The target is a thioredoxin domain-containing protein.

Target sequence: MNQLENQQQLDALKQDKEAVLILFGGANCGVCQTIKPQIFDKFSVKFPKLEMVYIDCEQLQEVCAQHGVFSLPVVQVFFMGQKFIEEIRGFSLIALEQEIEKTYAKMNG

Starting binder sequence: GPPGEKYYVEDLKGNKIEVESEEEEKIKKAEYEMMKKMGLTYEDSVDPEKYKKFYKTPSMRKLLKLLLSLLQ

Folding the sequences together gives this model.
């Protein structure tokens, strides 16, 4: 999962990709470090066109604040440049997967 | 939205446009962002023929499907 270095990289992905998953985390967030490979390994197989990126909120504090991220972890999924899914802290990866599946079905239906 | 609450969106020139609901605000913001992404100008956004063409694009049709599903 690619870690972004600045907001311009994120804005380009939102502009260029139909779907972007953002994992907001931090180096001192043990849950974030645990779920990061779990999300990538499962979702890259199931959603091969889903772009997945990681944002370290200790490094990119303003980017996280601008996205309304005030606790960790957070997942936001953008489709066609707009946020349609947000999961905060103790979310289920199975529920997240189901929401992504449902949103793709609506977009392509 | 609640009675008495006002909602606003900025057009491609930055003018504030009053809208009637939070739902309309969300749709209009997404619409203007998509127009910016496609390189449309303010003049394009107020031209009825250019506006009609914009809504027929695959990208806008996908976005509209998603936005309308949230309102239902």
């Amino acid at each position: 999962m690619n870690q972004l270095e600045n907001q311009q990289q994120l804005d380009a992905l939102k502009q260029d990709k139909e779907a972007v998953l953002i994992l907001f985390g931090g180096a001192n967030c043990g849950v974030c470090q645990t779920i990061k490979p779990q999300i990538f390994d499962k979702f890259s197989v199931k959603f091969p066109k889903l772009e997945m990126v990681y944002i370290d909120c200790e490094q990119l504090q303003e980017v996280c604040a601008q996205h309304g991220v005030f606790s960790l972890p957070v997942v936001q999924v953008f489709f066609m440049g707009q946020k349609f899914i947000e999961e905060i802290r103790g979310f289920s990866l199975i529920a997240l997967e189901q929401e992504i599946e449902k949103t793709y079905a609506k977009m392509n239906g | 939205g609640p009675p008495g609450e006002k909602y606003y969106v900025e057009d491609l020139k930055g003018n504030k446009i009053e809208v009637e609901s939070e739902e309309e605000e969300k749709i209009k913001k997404a619409e203007y962002e998509m127009m910016k992404k496609m390189g449309l100008t303010y003049e394009d956004s107020v031209d009825p023929e250019k506006y009609k063409k914009f809504y027929k694009t695959p990208s806008m049709r996908k976005l509209l499907k998603l936005l309308l599903s949230l309102l239902q």

All structures and binding outcomes described here were predicted by computation, and none was measured in an experiment.

The first design carried Lys37Ile, Leu63Tyr, Lys65Glu and Leu67Val, and was predicted to bind far less readily than the starting binder. Originally, the two lysines had hydrogen-bonded to the target backbone at Gln15 and Gly109, and both leucines had rested against target Phe84. The variant had no reliable pose, and the loss could not be assigned to any one substitution. The starting binder remained the parent sequence, the best so far and the basis for the next design.

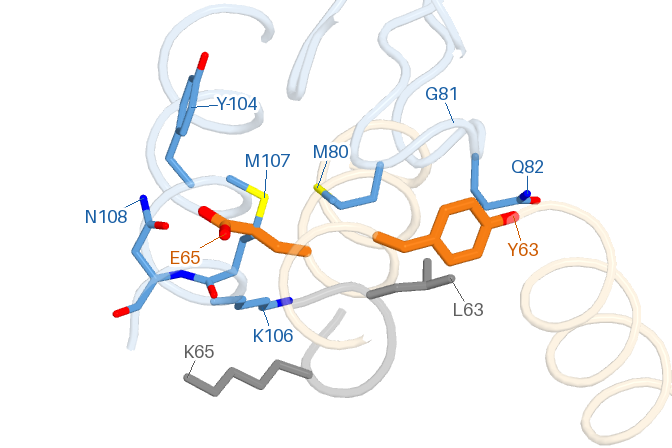
Lys65Glu and Leu63Tyr overlaid on the parent pose near target Met80 and Met107, with old side chains in gray, new ones in orange and target residues in blue. Throughout, dashed lines are the polar contacts of just the one model drawn; the text counts only contacts that most of the models share.

The variant with Lys62Arg, Leu63Arg, Ser69Ala and Leu70Phe showed much poorer predicted binding. In the parent sequence, Lys62 formed a salt bridge with target Glu18, while Leu63 lay against target Met80 and Phe84. A charge on that nonpolar patch may have been costly, but no dependable complex emerged to test the idea.

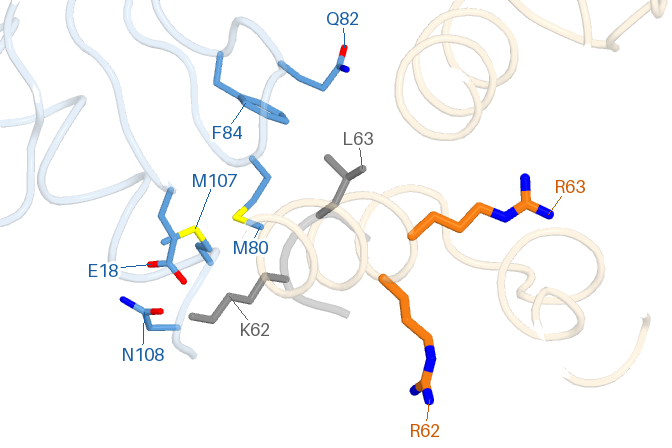
Lys62Arg and Leu63Arg overlaid on the parent pose, with target Glu18, Met80 and Phe84.

When Leu70Arg was made alone, predicted binding went down. The leucine had packed against target Phe84, and with arginine the binder's placement became uncertain. This suggested that the aromatic ring was better served by a hydrophobic neighbour than by a charged one.

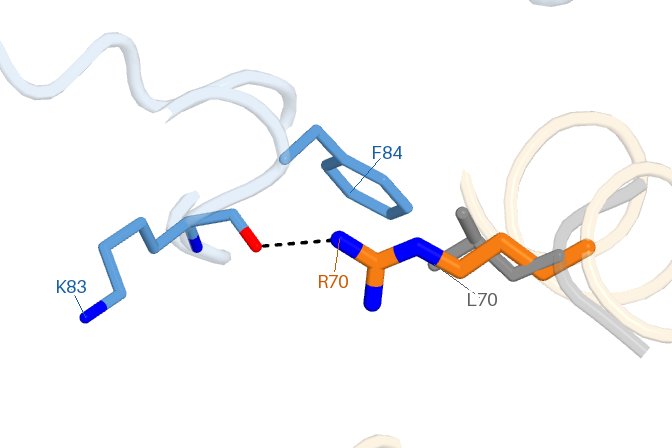
Leu70Arg beside target Lys83 and Phe84.

Given Ala30Leu, Glu33Arg, Lys37Phe and Ser59Asn, the binder was expected to bind far less readily. In the parent's first helix, Ala30 touched target Gln82, Glu33 hydrogen-bonded to it, and Lys37 reached target Gln15. Ser59, in the fourth helix, only grazed target Met80. Disrupting the polar contacts was a plausible cause, although the variant could not be placed with confidence.

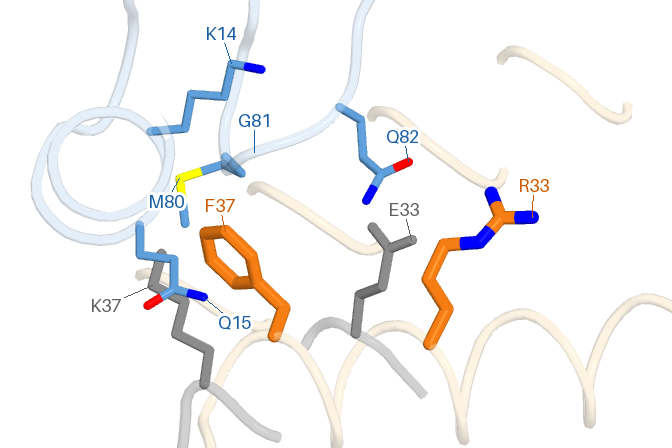
Lys37Phe and Glu33Arg near target Gln15 and Gln82.

The Leu70Trp variant showed better predicted binding and became the parent sequence. Like the leucine, the tryptophan packed against target Phe84, and its broad indole ring probably offered more surface to that aromatic partner. Nearby, binder Leu66 gained contact with target Met80, while binder Leu67 eased away from target Phe84.

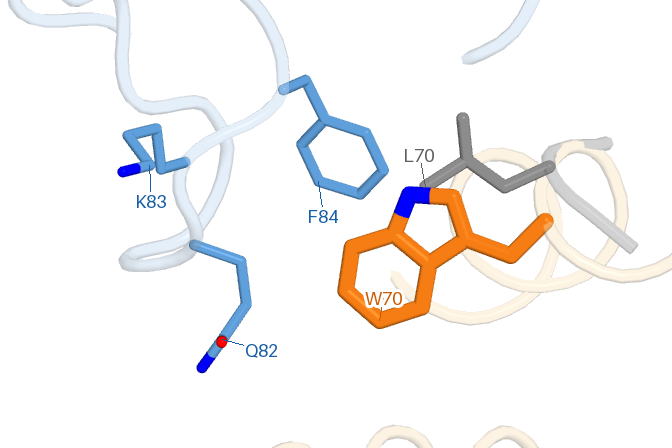
Leu70Trp with target Gln82, Lys83 and Phe84.

When Leu67Met was added, computed binding went up, and the substitution was carried forward. Both side chains merely brushed target Phe84, so direct contact did not explain the gain. Binder Leu63 now settled against that ring, while binder Leu66 and Ser69 lost their packing on target Met80 and Lys106, respectively. The flexible methionine may have let its neighbours adjust.

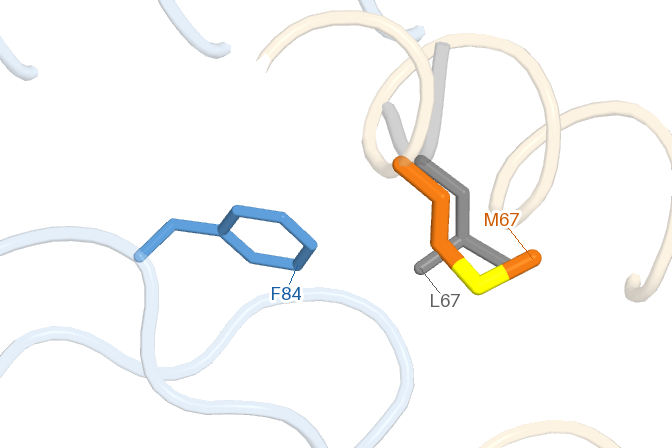
Leu67Met next to target Phe84.

With Lys62Leu, the binder was predicted to bind far less readily. The lysine had done two jobs, lying against target Met80 and Met107 while pairing its charge with target Glu18. Leucine could supply only hydrocarbon, so the missing salt bridge was a likely reason that no convincing pose remained.

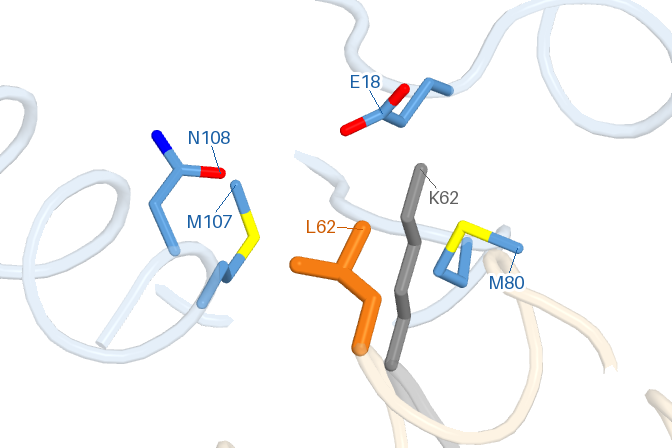
Lys62Leu among target Glu18, Met80 and Met107.

The design combining Thr57Ser, Leu66Ile, Ser69Leu and Gln72Glu showed better modelled binding, and all four substitutions entered the parent sequence. Ile66 kept the leucine's contacts with target Phe79, Phe84, Thr103 and Met107, and added Met80 and Lys106. Leu69 packed against target Thr103 and Lys106, where serine had made little contact. Binder Leu68 also reached target Lys106, although binder Leu63 lost target Phe84.

Binder residue 57 had no steady contact in either form, and the new Glu72 only skimmed target Lys102 and Lys106. Wider nonpolar packing around binder positions 66 and 69 seemed the likeliest explanation, but none of the four substitutions was tested alone.

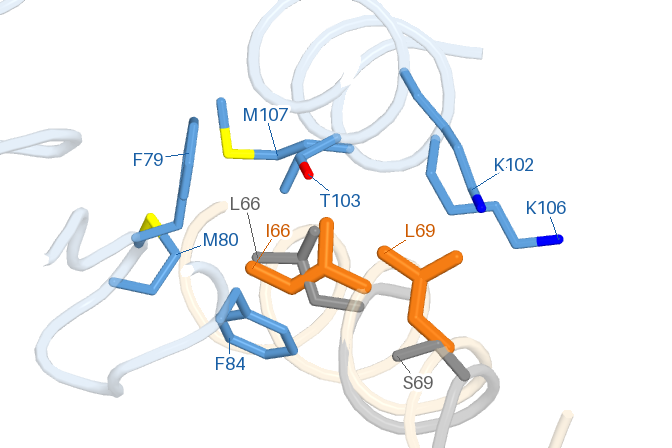
Leu66Ile and Ser69Leu with target Phe79, Met80, Phe84, Thr103, Lys106 and Met107.

When Lys37Asp, Ser59Asp, Lys65Gly and Glu72Ile were introduced, predicted binding fell sharply. The design removed both lysines that hydrogen-bonded to the target backbone, along with two residues that made only glancing contacts. Glycine also tends to destabilize helices. Without a trustworthy pose, these possible causes could not be separated.

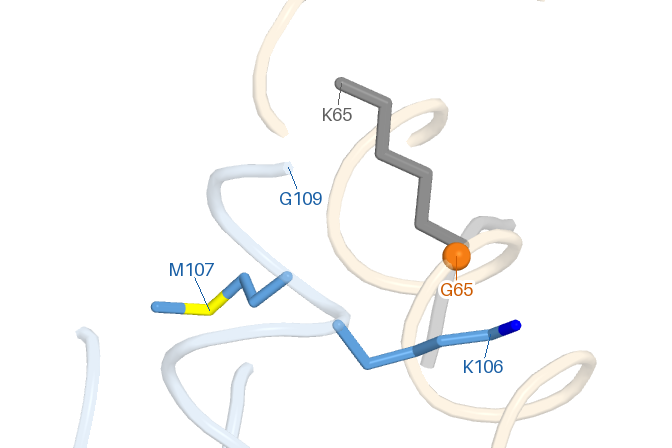
Lys65Gly overlaid on the parent pose, near target Lys106, Met107 and Gly109.

Carrying Leu69Glu, the binder was expected to bind much less readily. The leucine had lain against target Thr103 and Lys106. Glutamate might seem a natural partner for lysine, yet it gave no well-defined complex. Much of a lysine side chain is hydrocarbon, and this site apparently favored packing against it over pairing with its charge.

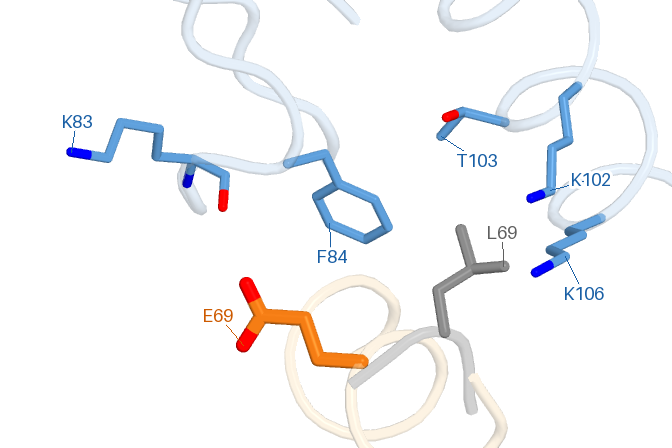
Leu69Glu near target Lys102, Thr103 and Lys106.

The Met67Asn variant showed far poorer predicted binding. Although the methionine had hardly touched target Phe84, its replacement left the binding mode unresolved. Asparagine is short, polar and a poor helix former, so the damage may have been to the binder's own fourth helix.

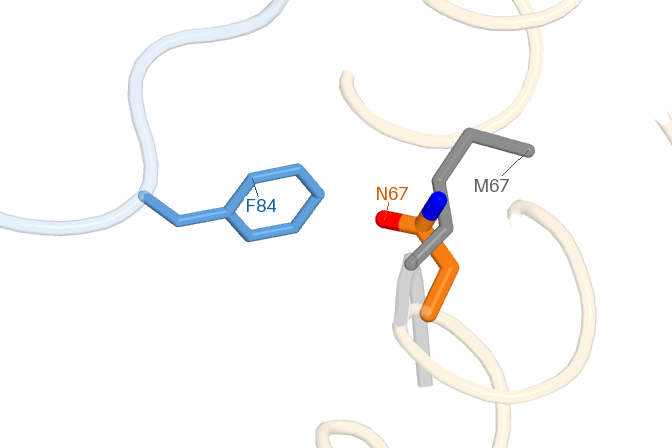
Met67Asn beside target Phe84.

When Met67Pro was made instead, computed binding dropped steeply. The parent's light contact with target Phe84 gave way to an uncertain pose. Proline lacks the backbone hydrogen needed for helical hydrogen bonding, and it probably distorted the helix that carried most of the interface.

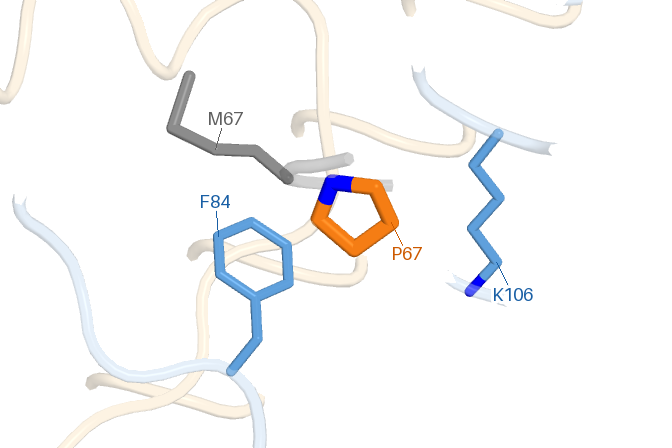
Met67Pro with target Phe84 and Lys106.

With Lys37His, the binder was predicted to bind about as before, and the parent sequence kept its lysine. Histidine still leaned on target Gln15 but lost the hydrogen bond to its backbone, while binder Leu63 regained target Phe84. Either that bond contributed little, or the recovered packing made up for it.

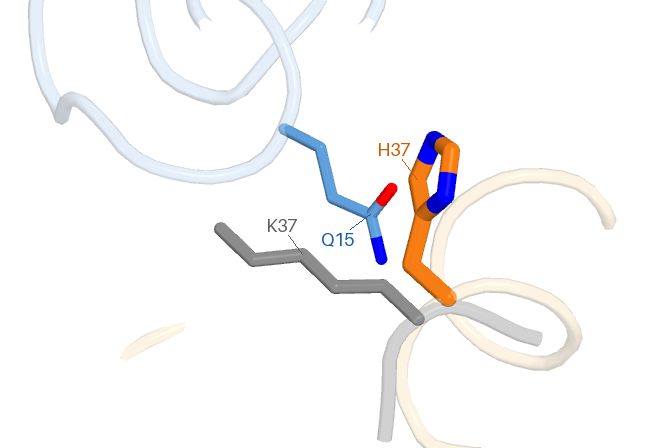
Lys37His next to target Gln15.

The Met67Tyr variant showed much poorer modelled binding. The methionine had sat at the fringe of target Phe84, but offering an aromatic partner there produced no reliable complex. Taken with leucine, methionine, asparagine and proline, the result suggested that this position needed a helix-friendly, nonpolar side chain without a bulky ring.

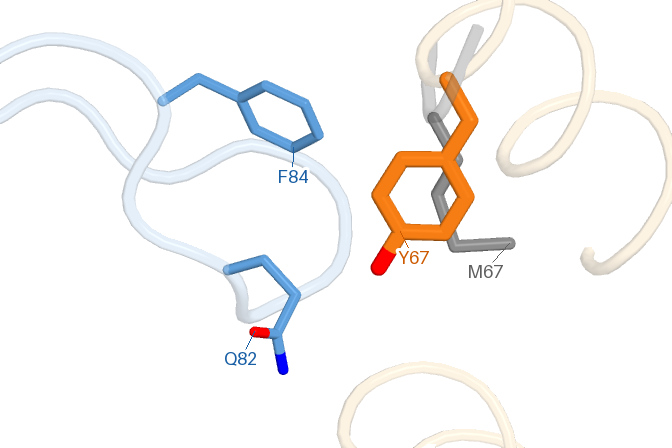
Met67Tyr near target Gln82 and Phe84.

When Leu69Phe was made, predicted binding went far down. The leucine's fit against target Thr103 and Lys106 was replaced by no clear arrangement. Hydrophobicity alone was evidently insufficient. Since the small serine had been tolerated earlier, the rigid ring may simply have been too large.

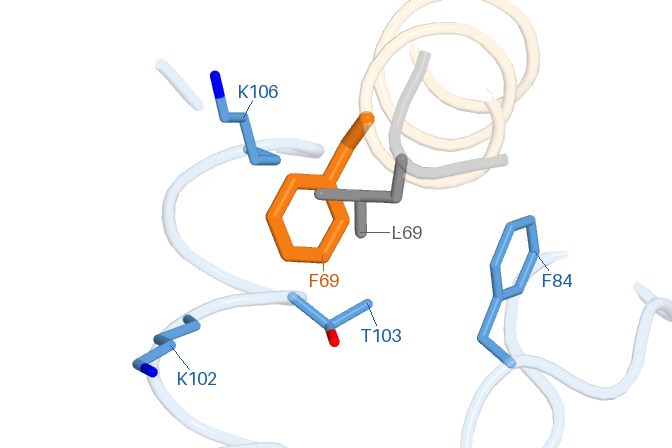
Leu69Phe with target Phe84, Thr103 and Lys106.

Bearing Met34Val, the binder was computed to bind far less readily. The methionine had reached target Met80, whereas valine made no lasting contact with the target. Binder Ile66 also lost target Met80, and binder Lys37 stopped packing against target Gln15, although binder Leu63 gained target Phe84. The short, branched valine probably could not span the gap, which loosened the neighbouring contacts too.

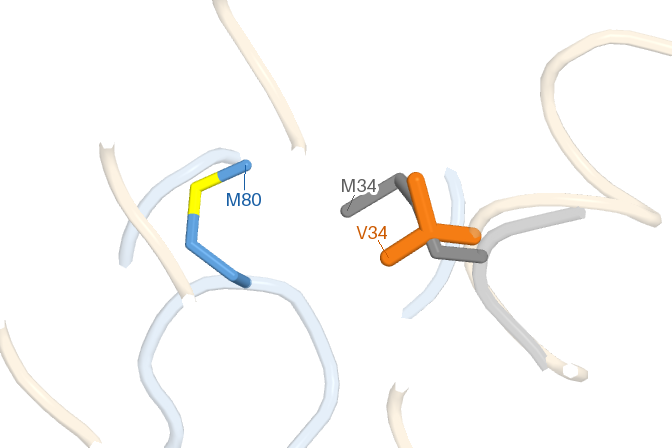
Met34Val beside target Met80.

The variant with Ser59Glu, Lys65Thr, Leu69Thr and Glu72Gln showed far poorer predicted binding. Binder residues 59 and 72 had been peripheral, but Lys65 had engaged target Met107 and Gly109, and Leu69 had covered target Thr103 and Lys106. Two threonines may have shortened that reach and weakened the helix, though the pose was too uncertain to tell.

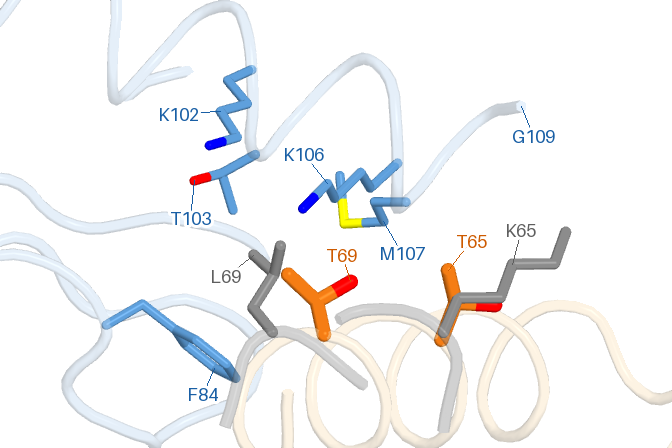
Leu69Thr and Lys65Thr with target Thr103, Lys106, Met107 and Gly109.

When Lys37Met, Leu63Met, Leu69Met and Glu72Ala were combined, expected binding declined greatly. In the parent sequence, the first three positions had packed against target Gln15, Met80, and the Thr103 and Lys106 pair, respectively. Methionine could in principle have done the same, yet no dependable pose was found, and the contacts did not explain so large a loss.

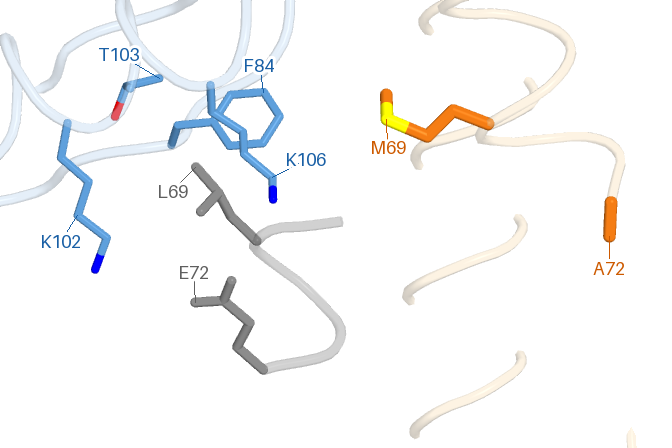
Leu69Met and Glu72Ala overlaid on the parent pose, near target Lys102, Thr103 and Lys106.

The best design overall carried Thr57Ser, Leu66Ile, Leu67Met, Ser69Leu, Leu70Trp and Gln72Glu. It was predicted to bind far better than the starting binder, with a confidently modelled interface.

Final binder sequence: GPPGEKYYVEDLKGNKIEVESEEEEKIKKAEYEMMKKMGLTYEDSVDPEKYKKFYKSPSMRKLLKIMLLWLE

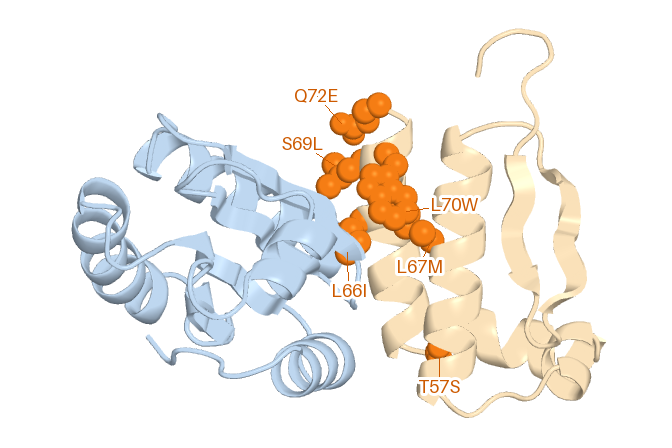
The whole final complex, with the target in pale blue, the binder in pale orange and side chains that differ from the start as orange spheres.

The predictions favored a binder whose fourth helix laid nonpolar side chains across target Phe79, Met80, Phe84, Thr103, Lys106 and Met107. Binder Ile66 sat at the centre, flanked by leucines at 63, 68 and 69, with a large aromatic tryptophan at 70 against target Gln82 and Phe84. Single substitutions supported a long methionine at binder position 34, a flexible methionine at 67, and a lysine at 62 to pair with target Glu18. Binder Glu33, Lys37 and Lys65 supplied hydrogen bonds, though histidine served about equally well at 37.

Within the binder, the predictions argued against trading the charge at 62 for leucine, shortening 34 to valine, placing arginine at 70, or putting glutamate or phenylalanine at 69. They also disfavored asparagine, proline and tyrosine at 67, a position that mattered greatly despite scarcely meeting the target.